The target was a DUF3303 domain-containing protein from Saprospirales.

Target sequence: MPTYLIIEHFRAGKVRELYRRFDERGRMLPPGLHYLDSWINESVTTCYQLMESDSREALEEWMDHWKDLVDFEVVPVISSARAREKALGGAAKK

Starting antibody Fv, numbered sequentially along each chain: VH: EVKLDETGGGLVQPGRPMKLSCVASGFDSSKAWMNWVRQSPEKGLEWVAQIFTKPLSYETYYSDSVKGRFTISRDDSKSSVYLQMNNLRAEDMGIYYCTSEQIERNYWGQGTLVTVSA VL: DVVMTQTPLSLPVSLGDQASISCRSSQSVTTNNGFSWLHWYLQKPGQSPKLLIYKGSNLYSGVPDRFSGSGSGTDFTLKISRVEAEDLGVYFCSQDLDYPYTFGGGTKLEIK

Backbone model:
């Protein structure tokens, strides 16, 4: 299942409304989109959120729920172990 | 084929009501924020109203020129969006488009003409 | 309200020319994070507007690569590298960063 690092840049003046919407409605995850974990920088301007989905459409549906409050970057990612294997052509296994 | 099909326009006297309908096909409109946008020779393109999706409780927003007179609504089981227009004025005349608003997808209907007789 | 001002109002061209259309906004349509909520549409005669470029510089699906968008903040440009007959019509910029959503007055691209 593809994994995405979602970088959520909170829009200036919208953070209170963002947390109000979150408190009222949760993450609003559509079927097939899975939240793994997230971290927010100390100044509370950016959220780094790890998600899994087989469908880009589910990810986009979810982003649509927040697009008035958040600017998004979507970064497809793989595990460190998978990255090492890919970079070395599998030869590094012991 | 994606289609937004507006109906309900026509000739109406000032002060009278009119209701527009928009039927979506070819995509799941229940997942999209929906808007009405109108176009006139005098004012060009003018955003009118917006309605959010079910997860956002179908929240609505209106331009100042129509607040209190117009009501946007939707029926997702019919893939439909509506605009109830009350107390129509000459400045409301124009072509009314239904539009879908998604983060990387945008569709417009062909429009329905609203003429407010003088 | 964010006022969107387009120049020129009319742009006569010959087929094969480069065309350039300007859109200026009365306040920034670029967020504090550098994301521009400015879009370009083409309206051909008798048709509704169709999206060409979204968020300043991204080509919408099916739009030829002779179209490009650039700019940031309050000053944006649409360019057509070689005008074809199918490109004729009225071009609009729009912003959807702040309510009310607003549109430019249009630029008519027409044959000399």
């Amino acid at each position: 299942m593809p994994t995405y690092l979602i970088i959520e840049h909170f829009r200036a003046g919208k953070v209170r409304e963002l947390y109000r919407r979150f408190d009222e409605r949760g993450r609003m995850l559509p079927p097939g989109l899975h939240y793994l974990d997230s971290w927010i920088n100390e100044s509370v301007t950016t959220c780094y959120q790890l998600m899994e989905s087989d469908s880009r459409e589910a990810l986009e549906e979810w982003m649509d729920h927040w697009k008035d409050l958040v600017d998004f970057e979507v970064v497809p990612v793989i595990s460190s172990a998978r990255a090492r294997e890919k970079a070395l052509g599998g030869a590094a296994k012991k | 084929e994606v289609k937004l099909d507006e109906t309900g326009g026509g000739l109406v006297q000032p002060g009278r009501p009119m209701k527009l309908s928009c039927v979506a096909s070819g995509f799941d409109s229940s997942k999209a924020w929906m808007n009405w946008v109108r176009q006139s020779p005098e004012k060009g393109l003018e955003w009118v109203a917006q309605i959010f999706t079910k997860p956002l409780s179908y929240e609505t927003y209106y331009s100042d020129s129509v607040k209190g007179r117009f009501t946007i609504s939707r029926d997702d089981s019919k893939s439909s969006v509506y605009l109830q227009m009350n107390n129509l004025r000459a400045e409301d005349m124009g072509i009314y488009y239904c539009t879908s608003e998604q983060i990387e997808r945008n569709y417009w209907g062909q429009g329905t003409l609203v003429t407010v007789s003088a | 309200d964010v006022v969107m001002t387009q120049t020129p109002l009319s742009l006569p061209v010959s087929l094969g020319d480069q065309a350039s259309i300007s859109c200026r906004s009365s306040q920034s349509v670029t967020t504090n994070n550098g994301f521009s909520w400015l879009h370009w549409y083409l309206q051909k005669p008798g048709q509704s507007p169709k999206l060409l470029i979204y968020k300043g510089s991204n080509l919408y699906s099916g739009v030829p690569d002779r179209f490009s968008g650039s700019g940031s903040g309050t000053d944006f440009t649409l360019k057509i590298s070689r005008v074809e007959a199918e490109d004729l019509g009225v071009y609009f910029c729009s912003q959807d960063l702040d309510y009310p959503y607003t549109f430019g007055g249009g630029t008519k691209l027409e044959i000399k």

All structures and binding outcomes here were computational predictions, not measurements.

## Variant 1: VL Trp37Arg

VL Trp37Arg replaced a framework tryptophan that hydrogen-bonded to target Asp71. The edit was predicted to make binding tighter, and the variant became the incumbent.

The arginine formed a salt bridge with target Asp71 and hydrogen-bonded to the target backbone at Lys67 and Val70. These interactions probably outweighed the cost of bringing a positive charge close to target Arg11.

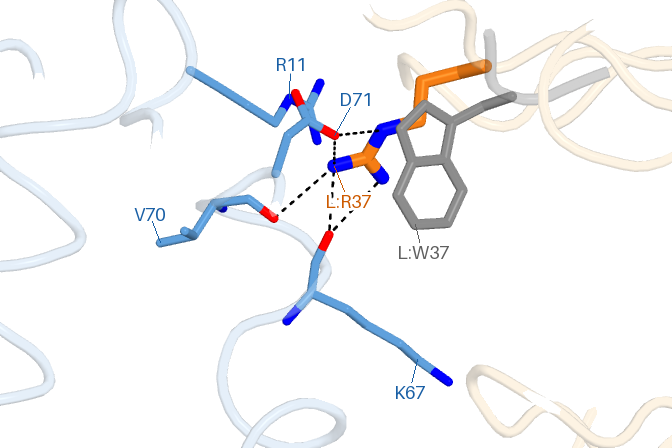
VL Trp37Arg is shown with target Arg11, Lys67, Val70 and Asp71, with the old side chain gray, the new one orange and target residues blue. Each close-up shows one of several predicted models, with close polar atoms joined by dashes; some don't hold up in repeat predictions, and the text doesn't count them.

## Variant 2: VH Ser57Tyr

VH Ser57Tyr changed a CDR-H2 serine that hydrogen-bonded to target Arg25. In predicted binding, the variant was inferior to the incumbent and was set aside.

The tyrosine lay against target Arg25 without a hydrogen bond, and the backbone of VH Pro55 also lost its bond to that residue. The ring apparently disturbed a polar arrangement that suited the small serine.

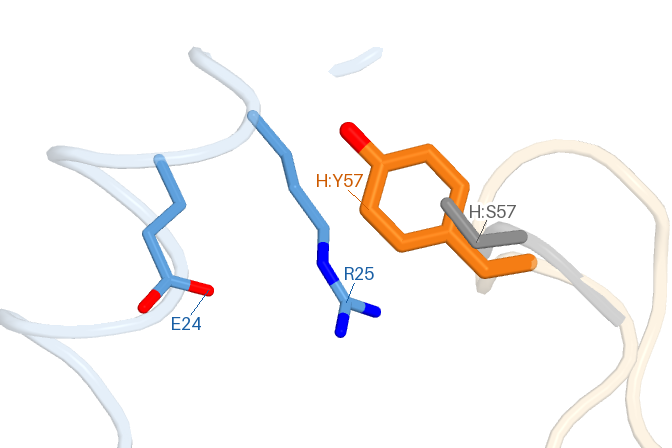
VH Ser57Tyr is shown with target Glu24 and Arg25.

## Variant 3: VH Gln102Arg and VL Tyr99Arg

VH Gln102Arg replaced a CDR-H3 glutamine resting against target Asp64, while VL Tyr99Arg replaced a CDR-L3 tyrosine with no persistent target contact. The variant gained predicted affinity, and both edits were carried forward.

VH Arg102 formed salt bridges with Glu57 and Asp64 on an acidic helix of the target, whereas VL Arg99 only grazed target Asp68. Charge pairing with the helix was a plausible reason for the gain, although neither edit was added alone.

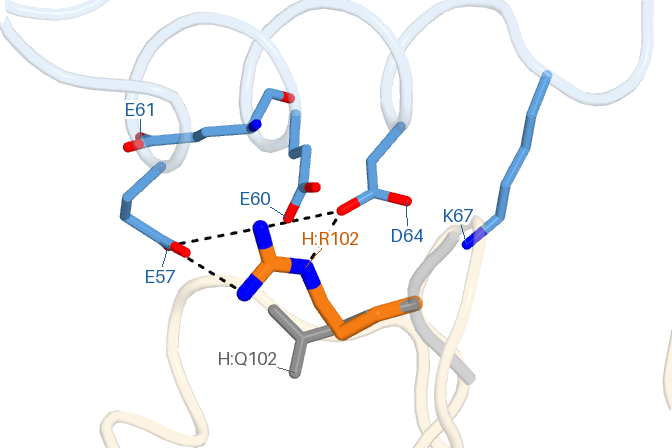
VH Gln102Arg is shown with target Glu57, Glu60, Glu61, Asp64 and Lys67.

## Variant 4: VH Arg102Gln and VL Arg37Tyr

VH Arg102Gln replaced the arginine paired with target Glu57 and Asp64. VL Arg37Tyr replaced the one engaging target Asp71 and the nearby backbone. With these edits in place, modelled binding was weaker than for the incumbent, and neither was kept.

The glutamine only brushed the target. The tyrosine hydrogen-bonded to target Arg11 and Asp71, but lacked the arginine's backbone bonds. Giving up salt bridges at separate acidic sites probably contributed, in unknown shares.

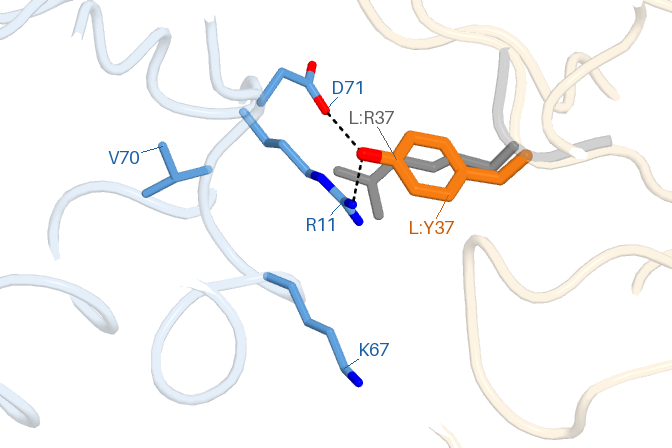
VL Arg37Tyr is shown with target Arg11, Lys67, Val70 and Asp71.

## Variant 5: VH Lys31Arg and VH Ser57Lys

VH Lys31Arg altered a CDR-H1 lysine salt-bridged to target Glu61, and VH Ser57Lys altered the serine bonded to target Arg25. Against the incumbent, the computed binding outcome was a loss, so both were dropped.

VH Arg31 preserved the salt bridge, while VH Lys57 lay against target Arg25 without hydrogen bonding. Lysine cannot accept a hydrogen bond from arginine as serine can, which offered a possible explanation, but the pair left the cause unresolved.

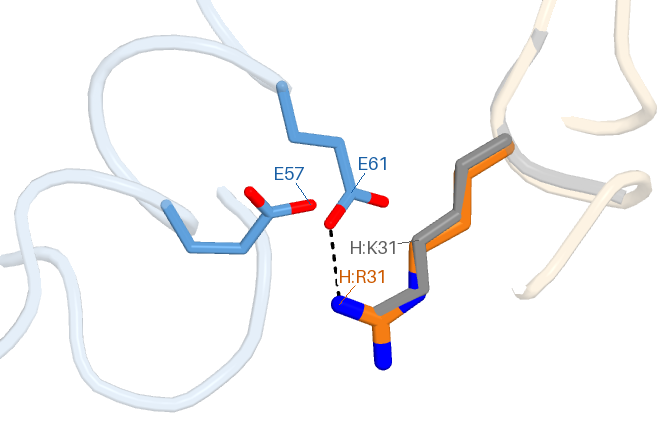
VH Lys31Arg is shown with target Glu57 and Glu61.

## Variant 6: VH Arg102His and VL Arg37Tyr

VH Arg102His replaced the partner of target Glu57 and Asp64, and VL Arg37Tyr again replaced the partner of target Asp71. Together they were predicted to make binding much weaker, and the incumbent stood.

The histidine made only glancing contact, and the tyrosine behaved as before. VL Asp98 also lost its salt bridge to target Arg11. Since variant 4 differed only at VH 102, histidine, usually uncharged, appeared even less suitable there than glutamine.

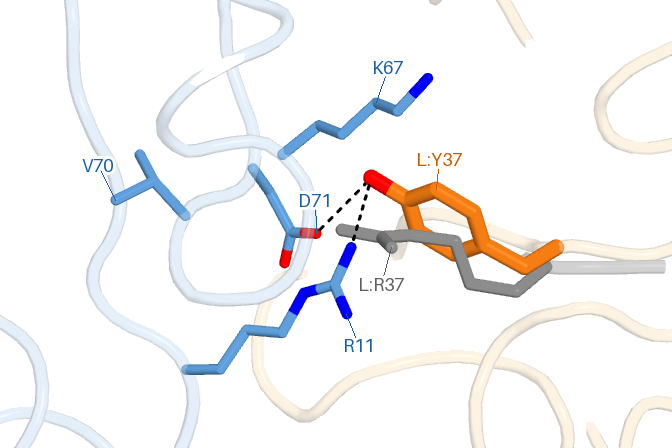
VL Arg37Tyr is shown in this variant with target Arg11, Lys67, Val70 and Asp71.

## Variant 7: VL Asn33Ser and VL Phe35Leu

In CDR-L1, VL Asn33Ser shortened a residue bonded to target Asp71 and the backbone of His9 and Phe10. VL Phe35Leu replaced a ring lying against target His9, Asp71 and Glu73. Predicted binding was on par with the incumbent, which was retained.

Both smaller residues still touched target Asp71. The serine lacked the asparagine's backbone bonds, but neighbouring VL Asn32 gained a bond to the backbone of target Phe10, which may have compensated.

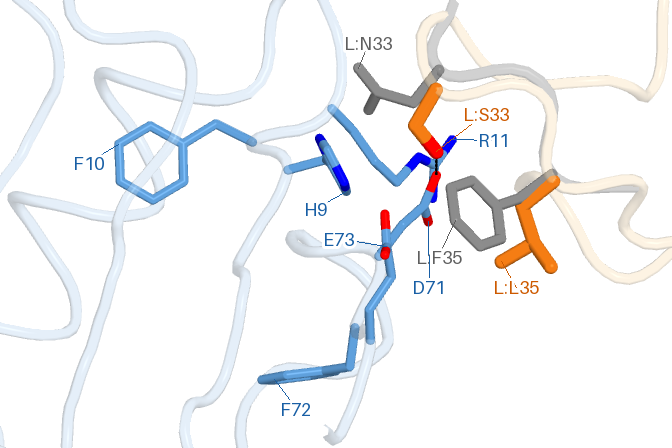
VL Asn33Ser and VL Phe35Leu are shown with target His9, Phe10, Asp71 and Glu73.

## Variant 8: VH Phe52Leu and VH Glu104Tyr

VH Phe52Leu changed a CDR-H2 residue that only skimmed target Arg21 and Asp68. VH Glu104Tyr changed a CDR-H3 glutamate sitting close to the like-charged target Glu60. The variant gained modelled affinity and became the incumbent.

The leucine had no lasting target contact, while the tyrosine packed against target Glu60 and Met63. Exchanging charge repulsion for aromatic packing was a likely reason, though an indirect contribution from the leucine could not be excluded.

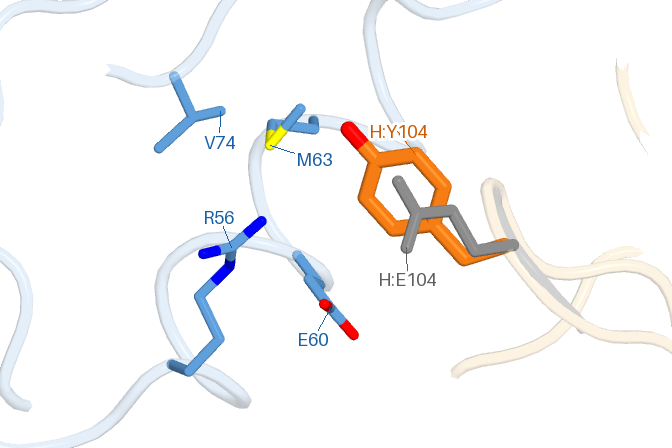
VH Glu104Tyr is shown with target Arg56, Glu60, Met63 and Val74.

## Variant 9: VH Arg102Leu and VL Asn33Arg

VH Arg102Leu replaced the arginine bridging target Glu57 and Asp64, and VL Asn33Arg replaced the asparagine bonded to target His9, Phe10 and Asp71. With both in place, predicted binding was weaker than for the incumbent, and neither was adopted.

The leucine scarcely reached the target. VL Arg33 hydrogen-bonded to target His9 and Thr46 but did not engage Asp71. The lost contacts with acidic residues at either site could have explained the decline.

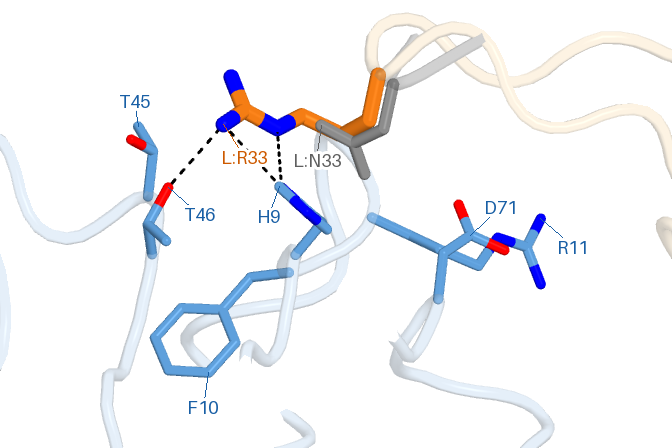
VL Asn33Arg is shown with target His9, Phe10, Thr46 and Asp71.

## Variant 10: VH Ser57Gln and VH Arg105Val

VH Ser57Gln lengthened the residue bonded to target Arg25, and VH Arg105Val replaced a CDR-H3 arginine paired with target Glu57 and Glu60. Relative to the incumbent, the predicted outcome was a large loss, and the variant was discarded.

The glutamine still bonded to target Arg25, although VH Pro55 no longer did. The valine did not hold contact with the target, and VH Arg102 lost its bridge to target Glu57. A disrupted charge network on the helix seemed likely to matter, but neither edit was isolated.

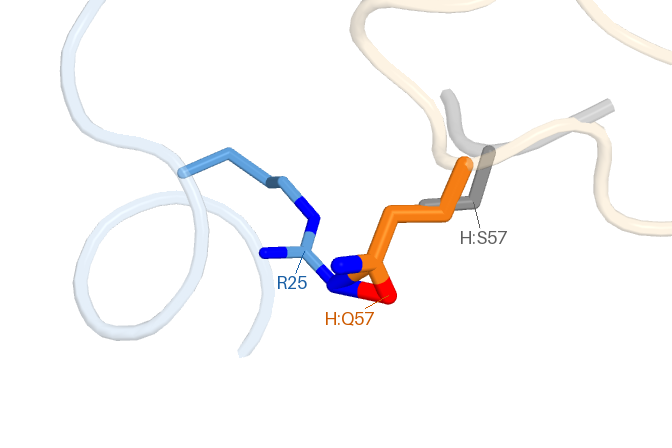
VH Ser57Gln is shown with target Arg25.

## Variant 11: VH Arg102Phe and VL Thr31Ala

VH Arg102Phe substituted a ring for the partner of target Glu57 and Asp64. VL Thr31Ala trimmed a CDR-L1 threonine that touched target Arg11 and hydrogen-bonded to Asp71. The variant lost predicted affinity and was not kept.

The phenylalanine packed against target Asp64 but could not pair with its charge, and the alanine had no hydroxyl to offer target Asp71. VL Asn32 and VL Asn33 also lost bonds to the target backbone. Packing alone apparently could not replace these polar interactions.

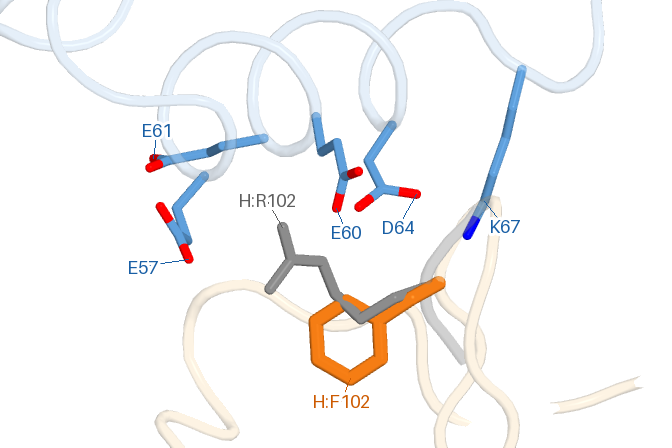
VH Arg102Phe is shown with target Glu57, Glu60, Glu61, Asp64 and Lys67.

## Variant 12: VL Asp98Phe

VL Asp98Phe replaced a CDR-L3 aspartate salt-bridged to target Arg11 and Lys14. The edit was predicted to weaken binding, so the incumbent remained.

The phenylalanine found no stable contact, and the backbone of VL Leu97 lost its hydrogen bond to target Arg11. This basic patch of the target seemed to favor a negative charge over hydrophobic bulk.

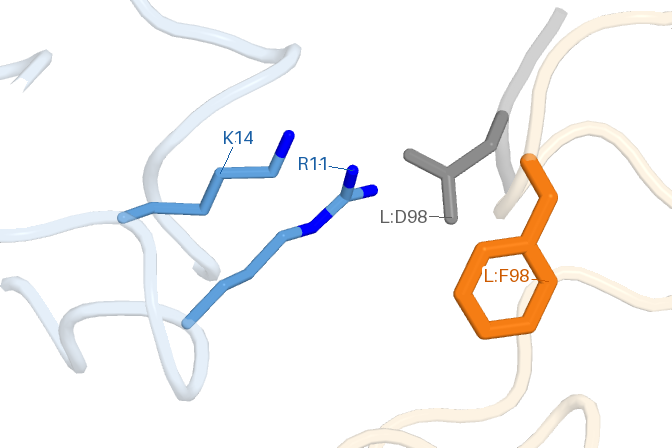
VL Asp98Phe is shown with target Arg11 and Lys14.

## Variant 13: VL Asn32Ser

VL Asn32Ser shortened a CDR-L1 asparagine that lay against target Arg11 and Ala12 and bonded to the latter's backbone. In computed binding, the variant was level with the incumbent and was not carried forward.

The serine only grazed target Ala12, so the contacts did not explain the tie. Perhaps the asparagine's bond to this loop offered little advantage over bonding to water.

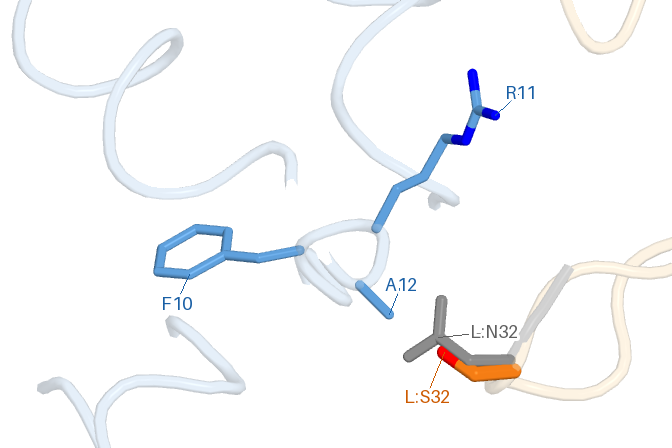
VL Asn32Ser is shown with target Phe10, Arg11 and Ala12.

## Variant 14: VH Arg102Ile

VH Arg102Ile changed only the arginine paired with target Glu57 and Asp64. With it in place, predicted binding was far weaker than for the incumbent, and the arginine stayed.

The isoleucine made marginal contact with target Asp64 and Lys67. VH Ile103 also lost contact with target Phe72, and VH Arg105 lost its bridge to target Glu57. This isolated edit suggested that VH Arg102 both supplied complementary charge and helped seat its neighbours, though isoleucine's branched shape may have added a penalty.

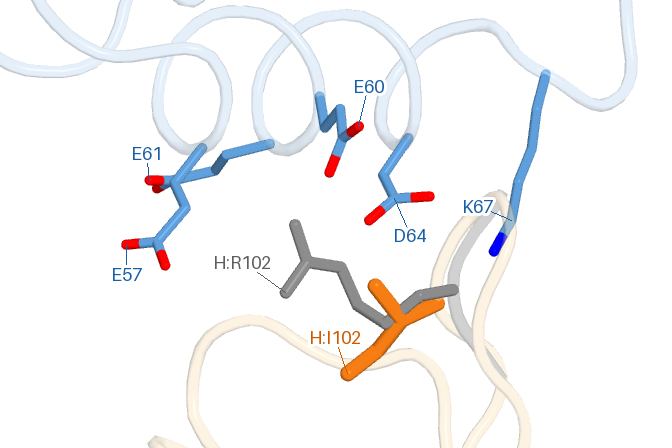
VH Arg102Ile is shown with target Glu57, Glu60, Glu61, Asp64 and Lys67.

## Variant 15: VH Trp33Tyr and VH Tyr104His

VH Trp33Tyr changed a CDR-H1 tryptophan lying against target Lys67 and Asp68, and VH Tyr104His changed the ring covering target Glu60 and Met63. Compared with the incumbent, the modelled outcome was a large loss, and both edits were dropped.

VH Tyr33 hydrogen-bonded to the backbone of target Asp64, and VH His104 to target Glu60. However, their packing against target Asp68, Glu60 and Met63 was lost, as was the backbone bond from VH Glu101 to target Lys67. The new bonds probably could not repay what the larger rings had provided.

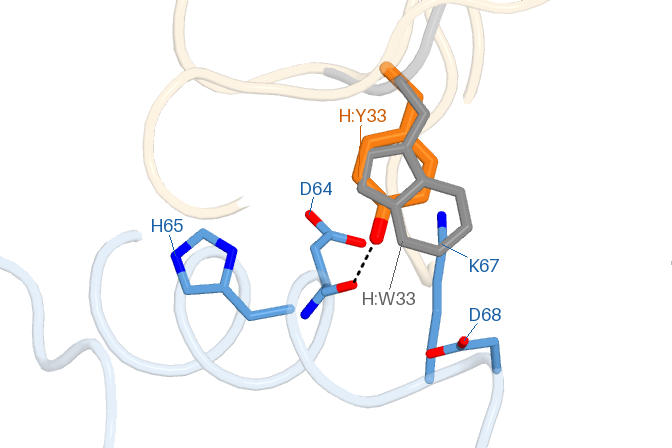
VH Trp33Tyr is shown with target Asp64, His65, Lys67 and Asp68.

## Variant 16: VH Ile103Lys and VL Asn33Tyr

VH Ile103Lys replaced a CDR-H3 isoleucine nestled among target Glu60, Met63, Asp64, Lys67 and Phe72. VL Asn33Tyr replaced the asparagine bonded to target His9, Phe10 and Asp71. The pair was predicted to make binding much weaker and was not adopted.

The lysine gained a salt bridge to target Glu60 but gave up most of the isoleucine's packing. The tyrosine merely rested against target His9. Lost hydrophobic fit and lost hydrogen bonds could each have contributed.

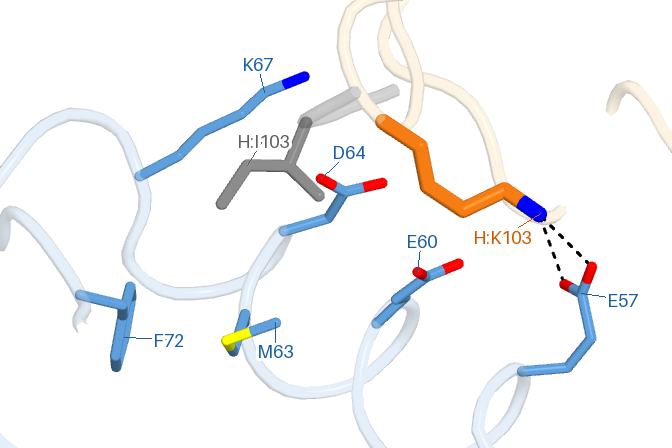
VH Ile103Lys is shown with target Glu60, Met63, Asp64, Lys67 and Phe72.

## Variant 17: VH Trp33Arg

VH Trp33Arg replaced the tryptophan packed against target Lys67 and Asp68. In predicted binding, the variant was inferior to the incumbent and was set aside.

The arginine formed a salt bridge with target Asp68 and bonded to the backbone of Asp64, but sat near the positive charges of target Arg21 and Lys67. VH Glu101 again lost its backbone bond to target Lys67. A broad, neutral ring probably suited this patch of mixed charge better.

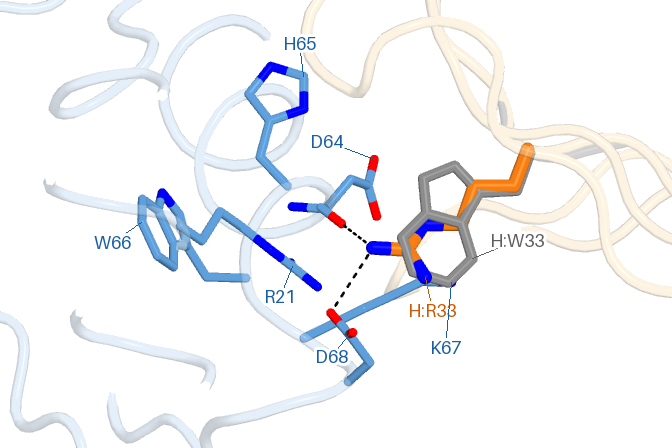
VH Trp33Arg is shown with target Arg21, Asp64, Lys67 and Asp68.

## The resulting design

The best design was variant 8, carrying VH Phe52Leu, VH Gln102Arg, VH Glu104Tyr, VL Trp37Arg and VL Tyr99Arg. Its predicted binding was far better than that of the starting Fv, and its interface was modelled with confidence.

Final sequence: VH: EVKLDETGGGLVQPGRPMKLSCVASGFDSSKAWMNWVRQSPEKGLEWVAQILTKPLSYETYYSDSVKGRFTISRDDSKSSVYLQMNNLRAEDMGIYYCTSERIYRNYWGQGTLVTVSA VL: DVVMTQTPLSLPVSLGDQASISCRSSQSVTTNNGFSRLHWYLQKPGQSPKLLIYKGSNLYSGVPDRFSGSGSGTDFTLKISRVEAEDLGVYFCSQDLDRPYTFGGGTKLEIK

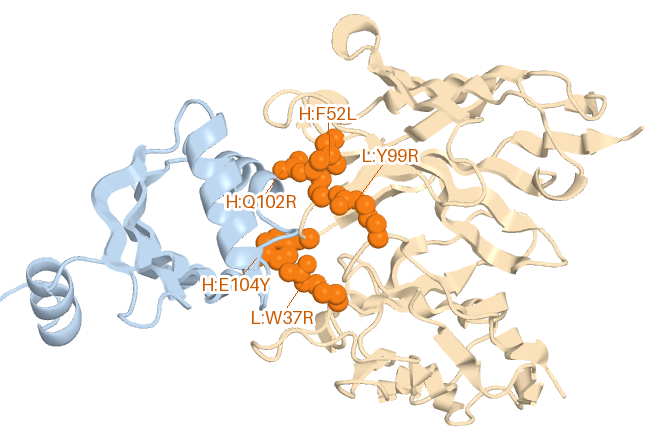
The whole final complex is shown with the target pale blue, the binder pale orange and side chains that differ from the start as orange spheres.

## What the predictions favored

Along the target's acidic helix, the predictions favored positive charge combined with packing. Arginine at VH 102 had the clearest support, since every variant replacing it fared worse. Isoleucine at VH 103, tyrosine at VH 104 and arginine at VH 105 completed that surface, though their evidence came from paired edits.

Around target Asp71, the predictions favored arginine at framework position VL 37, accompanied by compact hydrogen-bonding residues at VL 31 and VL 33. Elsewhere they favored aspartate at VL 98 facing target Arg11 and Lys14, tryptophan at VH 33 against target Lys67 and Asp68, and serine at VH 57 beside target Arg25. Smaller residues were tolerated at VL 32, and at VL 33 and VL 35 together. The separate value of VH Leu52 and VL Arg99 remained unknown.

The predictions argued against removing complementary charges, enlarging VH 57 or VL 33, and trading well-packed side chains for new polar contacts. Even on this highly charged surface, a new salt bridge did not ensure better predicted binding.